The target was the VTC domain-containing protein from Marinilabilia salmonicolor.

Target sequence: MNKKYVIPSTMIPEILKALTPFYYIQEINNRTIASYATLYYDTPDFSFYHAHVNGKLNRSKVRVREYTDCDQRFLEIKRKNNKGRTRKFRIPHPHLKLAAYDFISYHIPKTTPSLLSPSLHNTFKRITLADKKFTERITIDFDISMKAPNHQKPVQLPGLTILEIKQDYFSDSLLQKILNKYRIQATSLSKYCLGMSITNNQVKSNNYKAKIHFLKKKIQL

Starting nanobody, numbered sequentially along its chain: EVQLLESGGGLVQAGDSLRLSCAASGRTFSIESMGWFRQAPGKEREFVAAIDVEIGSKYYADSVKGRFTISRDNAKNTVYLQMNSLKPEDTAIYYCAAEDADDSSGFFKPGKLAYWGQGTQVTVSS

Structure prediction before any mutation:
Amino acid sequence: MNKKYVIPSTMIPEILKALTPFYYIQEINNRTIASYATLYYDTPDFSFYHAHVNGKLNRSKVRVREYTDCDQRFLEIKRKNNKGRTRKFRIPHPHLKLAAYDFISYHIPKTTPSLLSPSLHNTFKRITLADKKFTERITIDFDISMKAPNHQKPVQLPGLTILEIKQDYFSDSLLQKILNKYRIQATSLSKYCLGMSITNNQVKSNNYKAKIHFLKKKIQL
Amino acid sequence: EVQLLESGGGLVQAGDSLRLSCAASGRTFSIESMGWFRQAPGKEREFVAAIDVEIGSKYYADSVKGRFTISRDNAKNTVYLQMNSLKPEDTAIYYCAAEDADDSSGFFKPGKLAYWGQGTQVTVSS
């Protein structure tokens, strides 16, 4: 069960103050704010993007994610099934293309891995929290930047924060109660689809452009 | 399957240090994270620390933060718990546990951990 929210980044300190008595904070290299760089891959007709924006129940993402603080890069696949379960699979970014192709073919059998190419680059910072019973994980993504791979200038999303609540099964969440108090409702949002819609003119993007416009007005960006 | 073997427990005095090891063997490529739990007599098993075996991101219980350090040696498929400034309250059986990558929810929950060691006793005298 995944729920996403968009908030102004100025709310982050208040949210952390409310959560930290009840959550463990993840550390990477003795830091609680981690830096990420992600390169997404898609088919020539952007079938992964379109599966998501068309609401397909079974959908996938293929990406190479750099965990900048530990100088580690991973080839990752995220799969969502028709039961709403999201699974993430990753290996250290292989030196050999065949190892990468084998990994992709195993997890997404109908895909031709050699036809996948870069489609979006993003960077962001993340704070990760886990409740003390380990039934819920919260991610707080901010300082988000999006770039098409053939462009030099990224599109910044200043002041925009994406919260995600991940649970094994539906239960009451302290963060959800806090957000309801401020009348902040869950939204369907993907960083990949958001980035593609604002950086790529070859994809269906009207729904996400309207969503982006609404969200910017709501958080006064 | 995966087997976990703890070592390094023992009897020490308050203020001493001790290092626990947990060596994983078998199908270790399926492990996403490893960590430590402890159980004192008459108490429920409690979380101590966890580490992602590839990225090295870590979680600590509040009671051990600043005193205990979890680390990994991927070449040996081994996770360590360095325990400094030990207190009598740290006396417990320490269990190593591992989360299987097939449960990619990312939750490190005792009832969902696929693999457990047999435990190693740590006793801290005053």

All structures were computed, so every binding effect below is a prediction rather than a measurement.

The first variant combined D102W, F107K and F108M in the binder's CDR3. D102 had grazed target R87, F107 had lain against target F134, R137 and K166 through D168, and F108 had also rested on F134. Placed in the starting design, these mutations shifted predicted binding very unfavorably. No reliable pose emerged to explain why. Removing neighboring aromatic rings may have hurt, but no single mutation could be blamed.

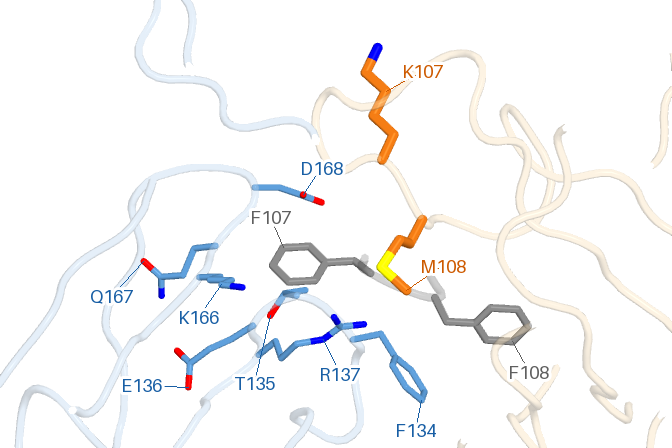
F107K and F108M, laid onto the earlier design's pose near target F134, R137 and D168, with old side chains in gray, new ones in orange and target residues in blue. These views use one predicted model apiece and draw its polar contacts as dashes; the description keeps to bonds found in a majority of the models.

K109R changed a CDR3 lysine that leaned on target F134. This variant gained predicted affinity and became the running best. The arginine stayed against F134, hydrogen bonded to its backbone and formed a salt bridge with target D168. Its broad guanidinium group probably reached both partners more readily than the lysine's amine could.

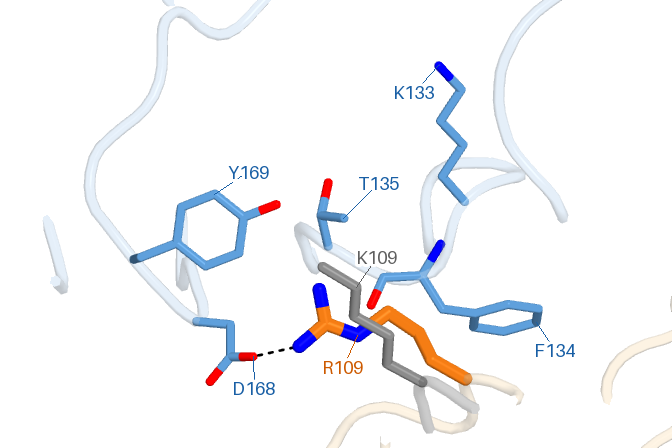
K109R beside target F134 and D168.

S57L replaced a small CDR2 residue that sat against target Q26. The modeled interface was plausibly far less stable afterward, and the serine stayed. The variant could not be placed on the target with confidence, though one possible reason is that leucine needed more room than this spot offered.

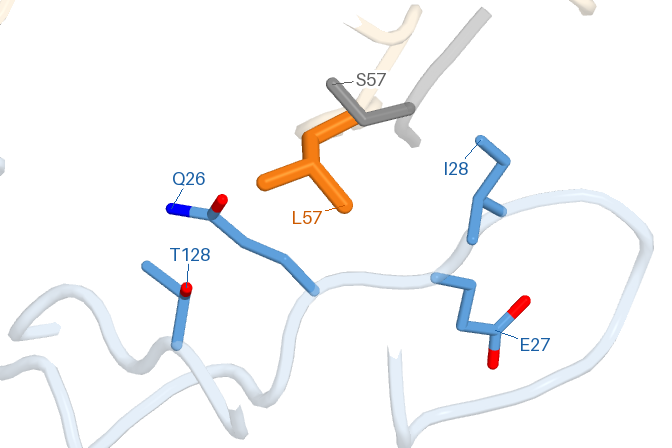
S57L near target Q26, E27 and I28.

K112R altered a CDR3 lysine that only brushed target D168 in the running best. The mutation was predicted to leave binding about unchanged and was not kept. The arginine found no lasting partner, while binder E54 gained a backbone hydrogen bond with target Q72. Position 112 appeared to be peripheral.

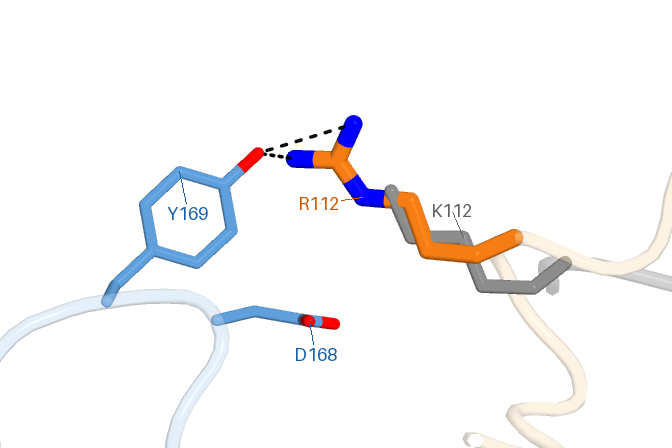
K112R near target D168 and Y169.

R109Q removed the binder arginine that engaged target F134 and D168. The substitution reduced predicted affinity, so R109 remained. Glutamine still lay on F134 but made neither the backbone hydrogen bond nor the salt bridge, suggesting that those polar contacts mattered in this version of CDR3.

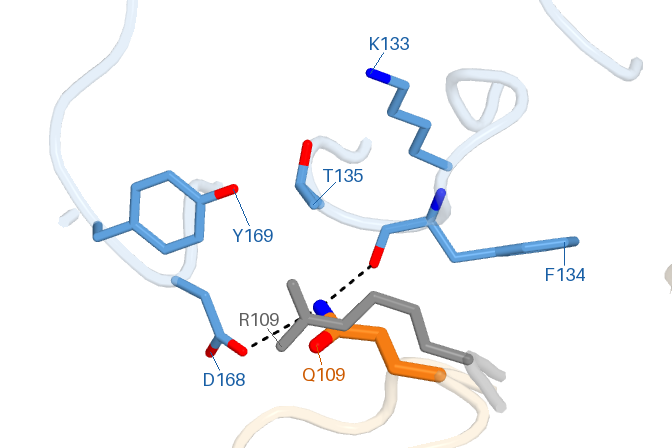
R109Q beside target F134 and D168.

The binder was next altered by D52N and S57A in CDR2 and F107G in CDR3. D52 had been at the edge of contact with target R90, S57 had touched target Q26, and F107 had covered target F134 through R137, Q167 and D168. The predicted grip stayed about as it was, and the set was not adopted. N52 remained marginal, A57 touched target Q26 and I28, and G107 only skimmed F134. Either the phenylalanine contributed less than its footprint implied, or the other mutations offset its loss.

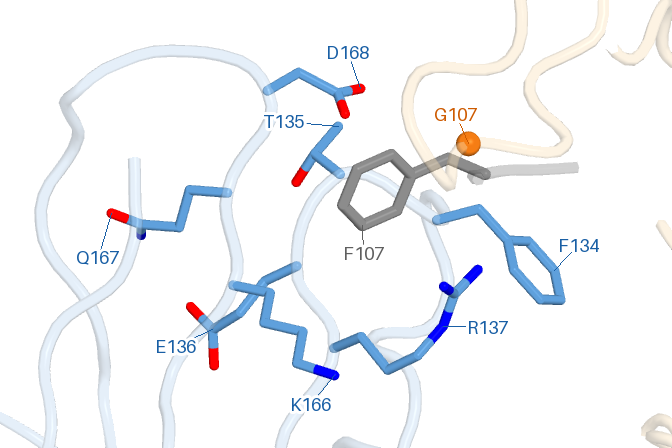
F107G opposite target F134, R137, Q167 and D168.

I55V shortened a CDR2 side chain that nestled against target Y67 and F74. In the running best, it shifted predicted binding unfavorably and was dropped. Valine touched the same aromatic residues, so the partners alone did not explain the loss. With a methyl group fewer, it may have filled the space less snugly.

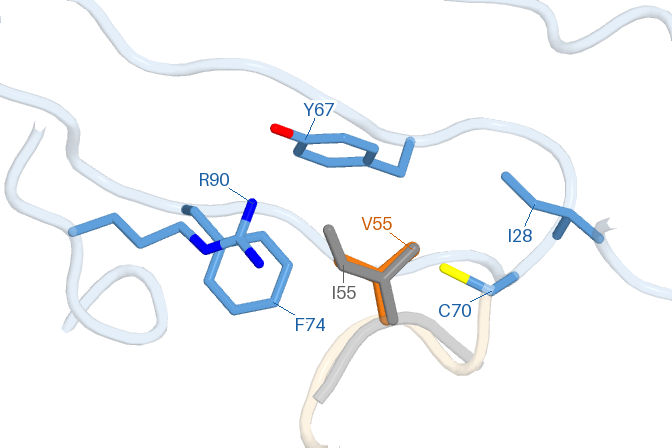
I55V beside target Y67 and F74.

S104R, S105R and F107G came together in CDR3. Neither serine had held a steady contact, whereas F107 had spread over target F134 through R137, Q167 and D168. The variant gained predicted affinity, and all three mutations joined K109R in the running best. R104 had no stable partner, R105 lightly touched target R137 and D168, and G107 grazed R137. These sparse contacts did not account for the gain. Positive charge near D168 or a more flexible loop might have helped, but the effects could not be separated.

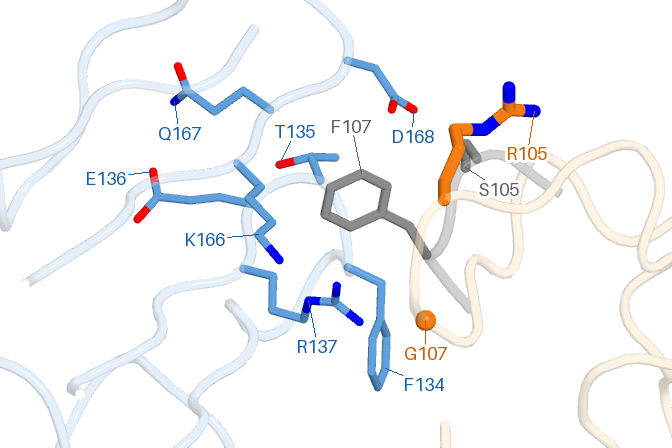
F107G and S105R near target R137 and D168.

The next variant carried Y59F in CDR2 with R109N and P110R in CDR3. Y59 had lain across target Y24, I25, Q26, A130 and F134 and hydrogen bonded to Q26. R109 and P110 had both touched target F134, and R109 had paired with target D168. The modeled interface was plausibly less stable, and the running best stood. F59 lost the hydrogen bond and the F134 contact, N109 only brushed target F134 and T135, and R110 took over the salt bridge to D168. The relocated bridge apparently could not make up for the other changes.

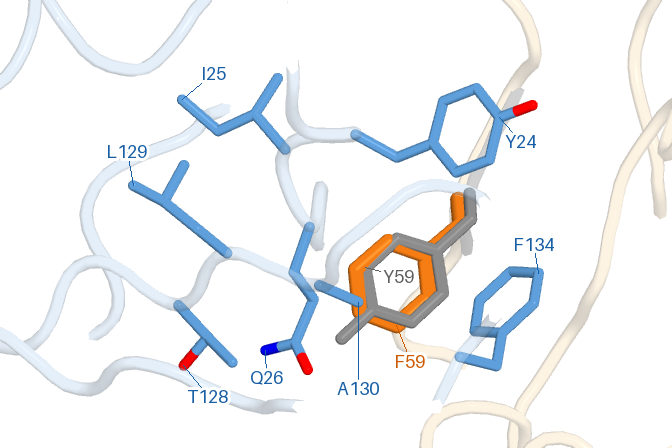
Y59F among target Y24, I25, Q26 and A130.

I55T in CDR2 was combined with R104T and G107P in CDR3. I55 had rested on target Y67, F74 and R90, R104 had lacked a steady partner, and G107 had just reached target R137. The combination was predicted to weaken binding greatly and was discarded. It gave no dependable pose. A polar group in a hydrophobic contact and a proline constraining the loop were both possible causes.

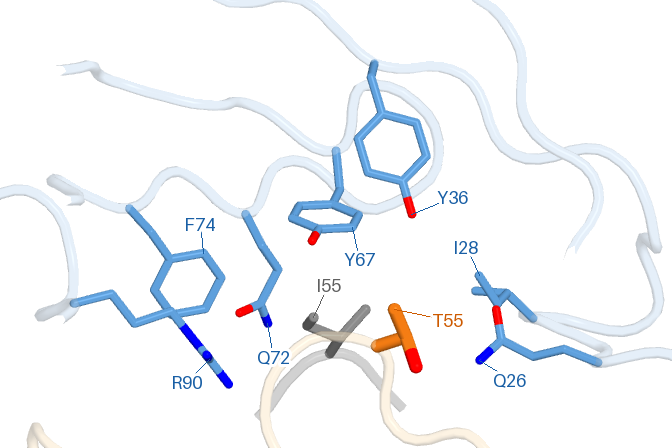
I55T near target Y67, F74 and R90.

S57A in CDR2 was then tried with A101K and G106I in CDR3. S57 had touched target Q26 and I28, A101 had made no lasting contact, and G106 had formed a backbone hydrogen bond with target R137. The substitutions enhanced predicted affinity, and all three were carried into the running best.

A57 kept the serine's partners and K101 found none, while I106 settled against target T135, E136, K166, Q167 and D168. Elsewhere, binder I55 reached target C70 and framework K65 formed a salt bridge with target E27. Binder D52 and I55 let go of target R90, and binder Y59 left target F134. Because I106 covered much of the surface once occupied by binder F107, its packing was a likely contributor, although it was not tested alone.

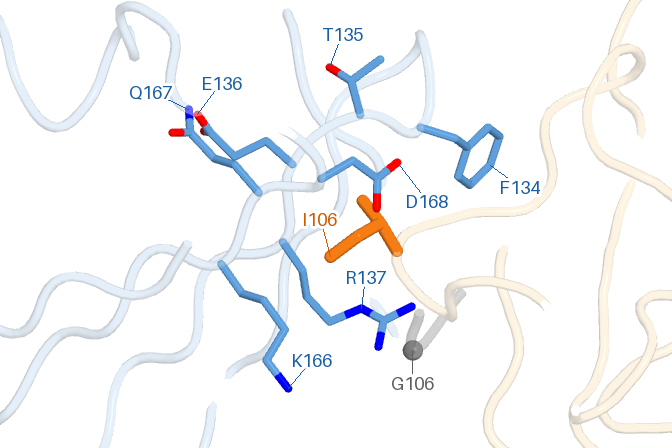
G106I against target T135, E136 and K166 through D168, with the old binder laid onto the new pose.

The binder was altered by S33T, D52E and P110E, one in each CDR, at positions that had no steady hold on the target. Its predicted grip remained much the same, and the mutations were left behind. The longer E52 formed a salt bridge with target R137, while T33 and E110 found no partners. Binder I106 also reached R137, but binder Y59 slipped off target Y24 and I25, so gains and losses may have canceled.

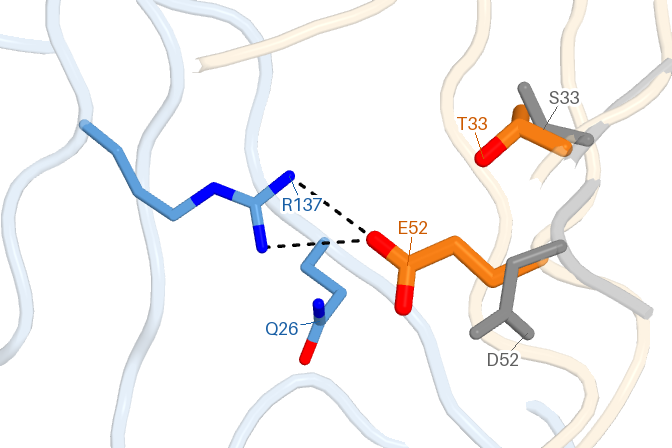
D52E and S33T near target Q26 and R137.

I55F put an aromatic ring where the binder's isoleucine met target Y67, C70 and F74. Placed in the running best, it moved predicted binding in an unfavorable direction and was not retained. Phenylalanine kept those partners and added target R90, so lost contacts were not the explanation. A flat, bulky ring probably fitted this patch less well than a branched aliphatic chain.

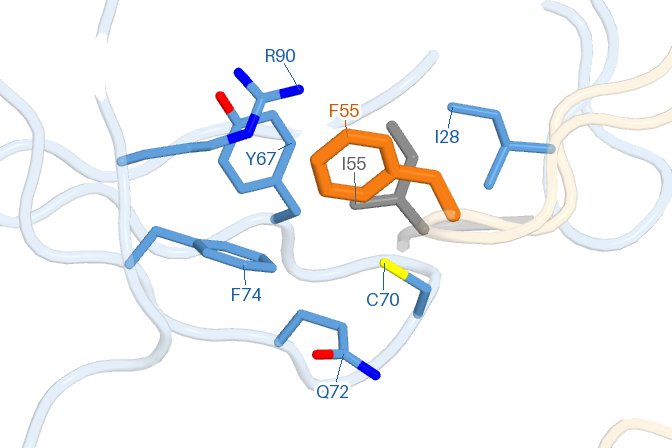
I55F among target Y67, C70, F74 and R90.

I55T, now on its own, changed the same isoleucine lying against target Y67, C70 and F74. The variant lost predicted affinity, and isoleucine stayed. Threonine touched Y67 and F74 but no longer C70, while binder D52 regained its salt bridge with target R90. A shorter side chain bearing a hydroxyl was probably a poor match for this largely nonpolar surface.

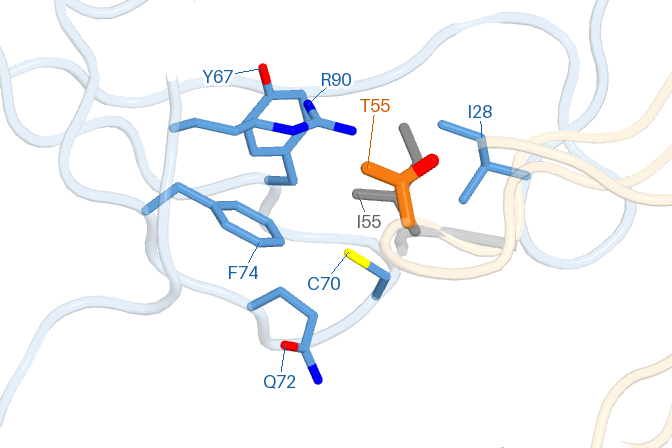
I55T beside target Y67, C70 and F74.

K58L in CDR2 came with I106L and F108L in CDR3. K58 had hydrogen bonded to target E27, backbone to backbone. I106 had covered target T135, E136 and K166 through D168, and F108 had rested on target F134. The resulting interface was plausibly far less stable in the prediction, and the variant was set aside. L58 preserved the backbone bond and added packing against E27, and binder Y59 regained F134. However, L106 exchanged its packing for a backbone hydrogen bond with target R137, and L108 scarcely reached F134. The weakened CDR3 contacts seemed the likeliest cause, though neither leucine there was tested separately.

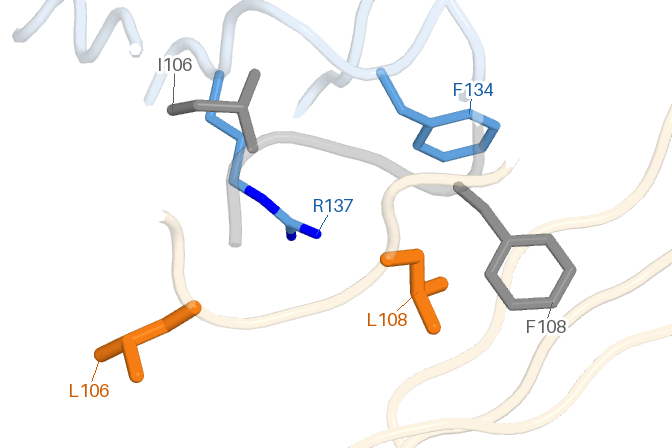
I106L and F108L near target F134 and R137, with the old binder laid onto the new pose.

I55K, Y59F and I106L spanned CDR2 and CDR3. I55 had touched target Y67, C70 and F74. Y59 had lain on target Y24 through Q26 and A130, hydrogen bonding to Q26, and I106 had met target T135, E136 and K166 through D168. Together the mutations were predicted to weaken binding, and none was kept. K55 held on to Y67 alone, and F59 kept its packing and reached target R137 but lost the hydrogen bond. L106 retained most of its packing, giving up K166 and adding a backbone hydrogen bond with R137. Leucine could therefore occupy this site, and the charge at 55 or the missing hydroxyl at 59 may have mattered more.

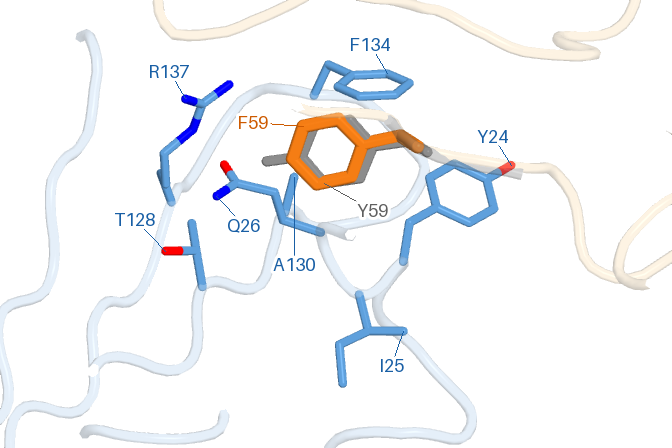
Y59F among target Y24, Q26, A130 and R137.

R109E reversed the charge of a binder residue that now lay against target F134 and T135, without its earlier salt bridge. The substitution was roughly neutral for predicted affinity and was not adopted. Glutamate stayed on F134 despite the nearby negative charge of target D168, while binder Y59 gained contact with F134 and binder I106 with target R137. The positive charge probably mattered less once it no longer paired with D168, and the added packing may have offset any repulsion.

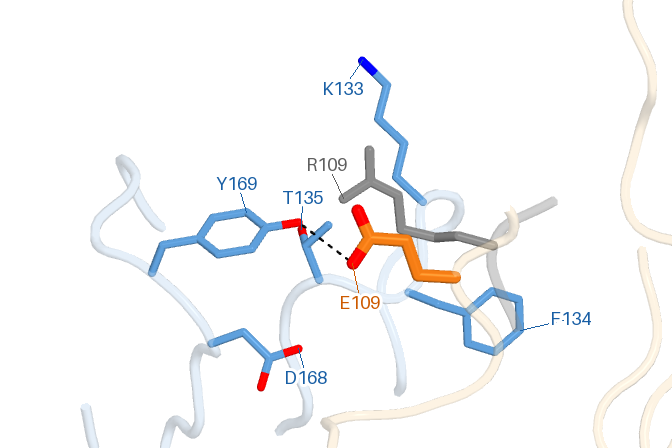
R109E beside target F134, T135 and D168.

The best design overall carried S57A, A101K, S104R, S105R, G106I, F107G and K109R. It was predicted to bind far better than the starting nanobody, and its interface was modeled with confidence.

Final sequence: EVQLLESGGGLVQAGDSLRLSCAASGRTFSIESMGWFRQAPGKEREFVAAIDVEIGAKYYADSVKGRFTISRDNAKNTVYLQMNSLKPEDTAIYYCAAEDKDDRRIGFRPGKLAYWGQGTQVTVSS

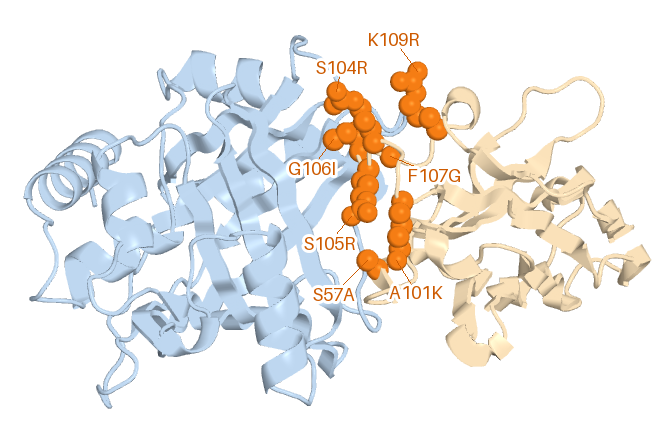
The whole final complex, with the target in pale blue, the binder in pale orange and side chains that differ from the start as orange spheres.

The predictions favored a close-fitting CDR2. Position 55 did best with isoleucine against target Y67, C70 and F74, since valine, threonine and phenylalanine each fell short. Position 57 suited a small residue, serine or alanine, beside target Q26 and I28. Tyrosine at 59 offered both a ring for packing and a hydrogen bond to target Q26, although its replacement was tested only in combinations. Around these, binder E54, D62 and K65 formed salt bridges with target R90, K132 and E27 respectively, and the backbone of binder K58 bonded to that of E27.

In CDR3, the predictions favored designs with isoleucine at 106 against target T135, E136 and K166 through D168, glycine at 107, and arginines at 104 and 105, all of which arrived in groups. Target F134 was covered by the aromatic rings of binder F47 and F108 and by binder R109, whose charge appeared useful mainly while it reached target D168. The predictions argued against bulk at 57 and against a smaller, polar or aromatic residue at 55. Less directly, they argued against removing the hydroxyl at 59, replacing the ring at 108 or putting proline at 107. An added contact or salt bridge was not by itself a reliable sign of better predicted binding.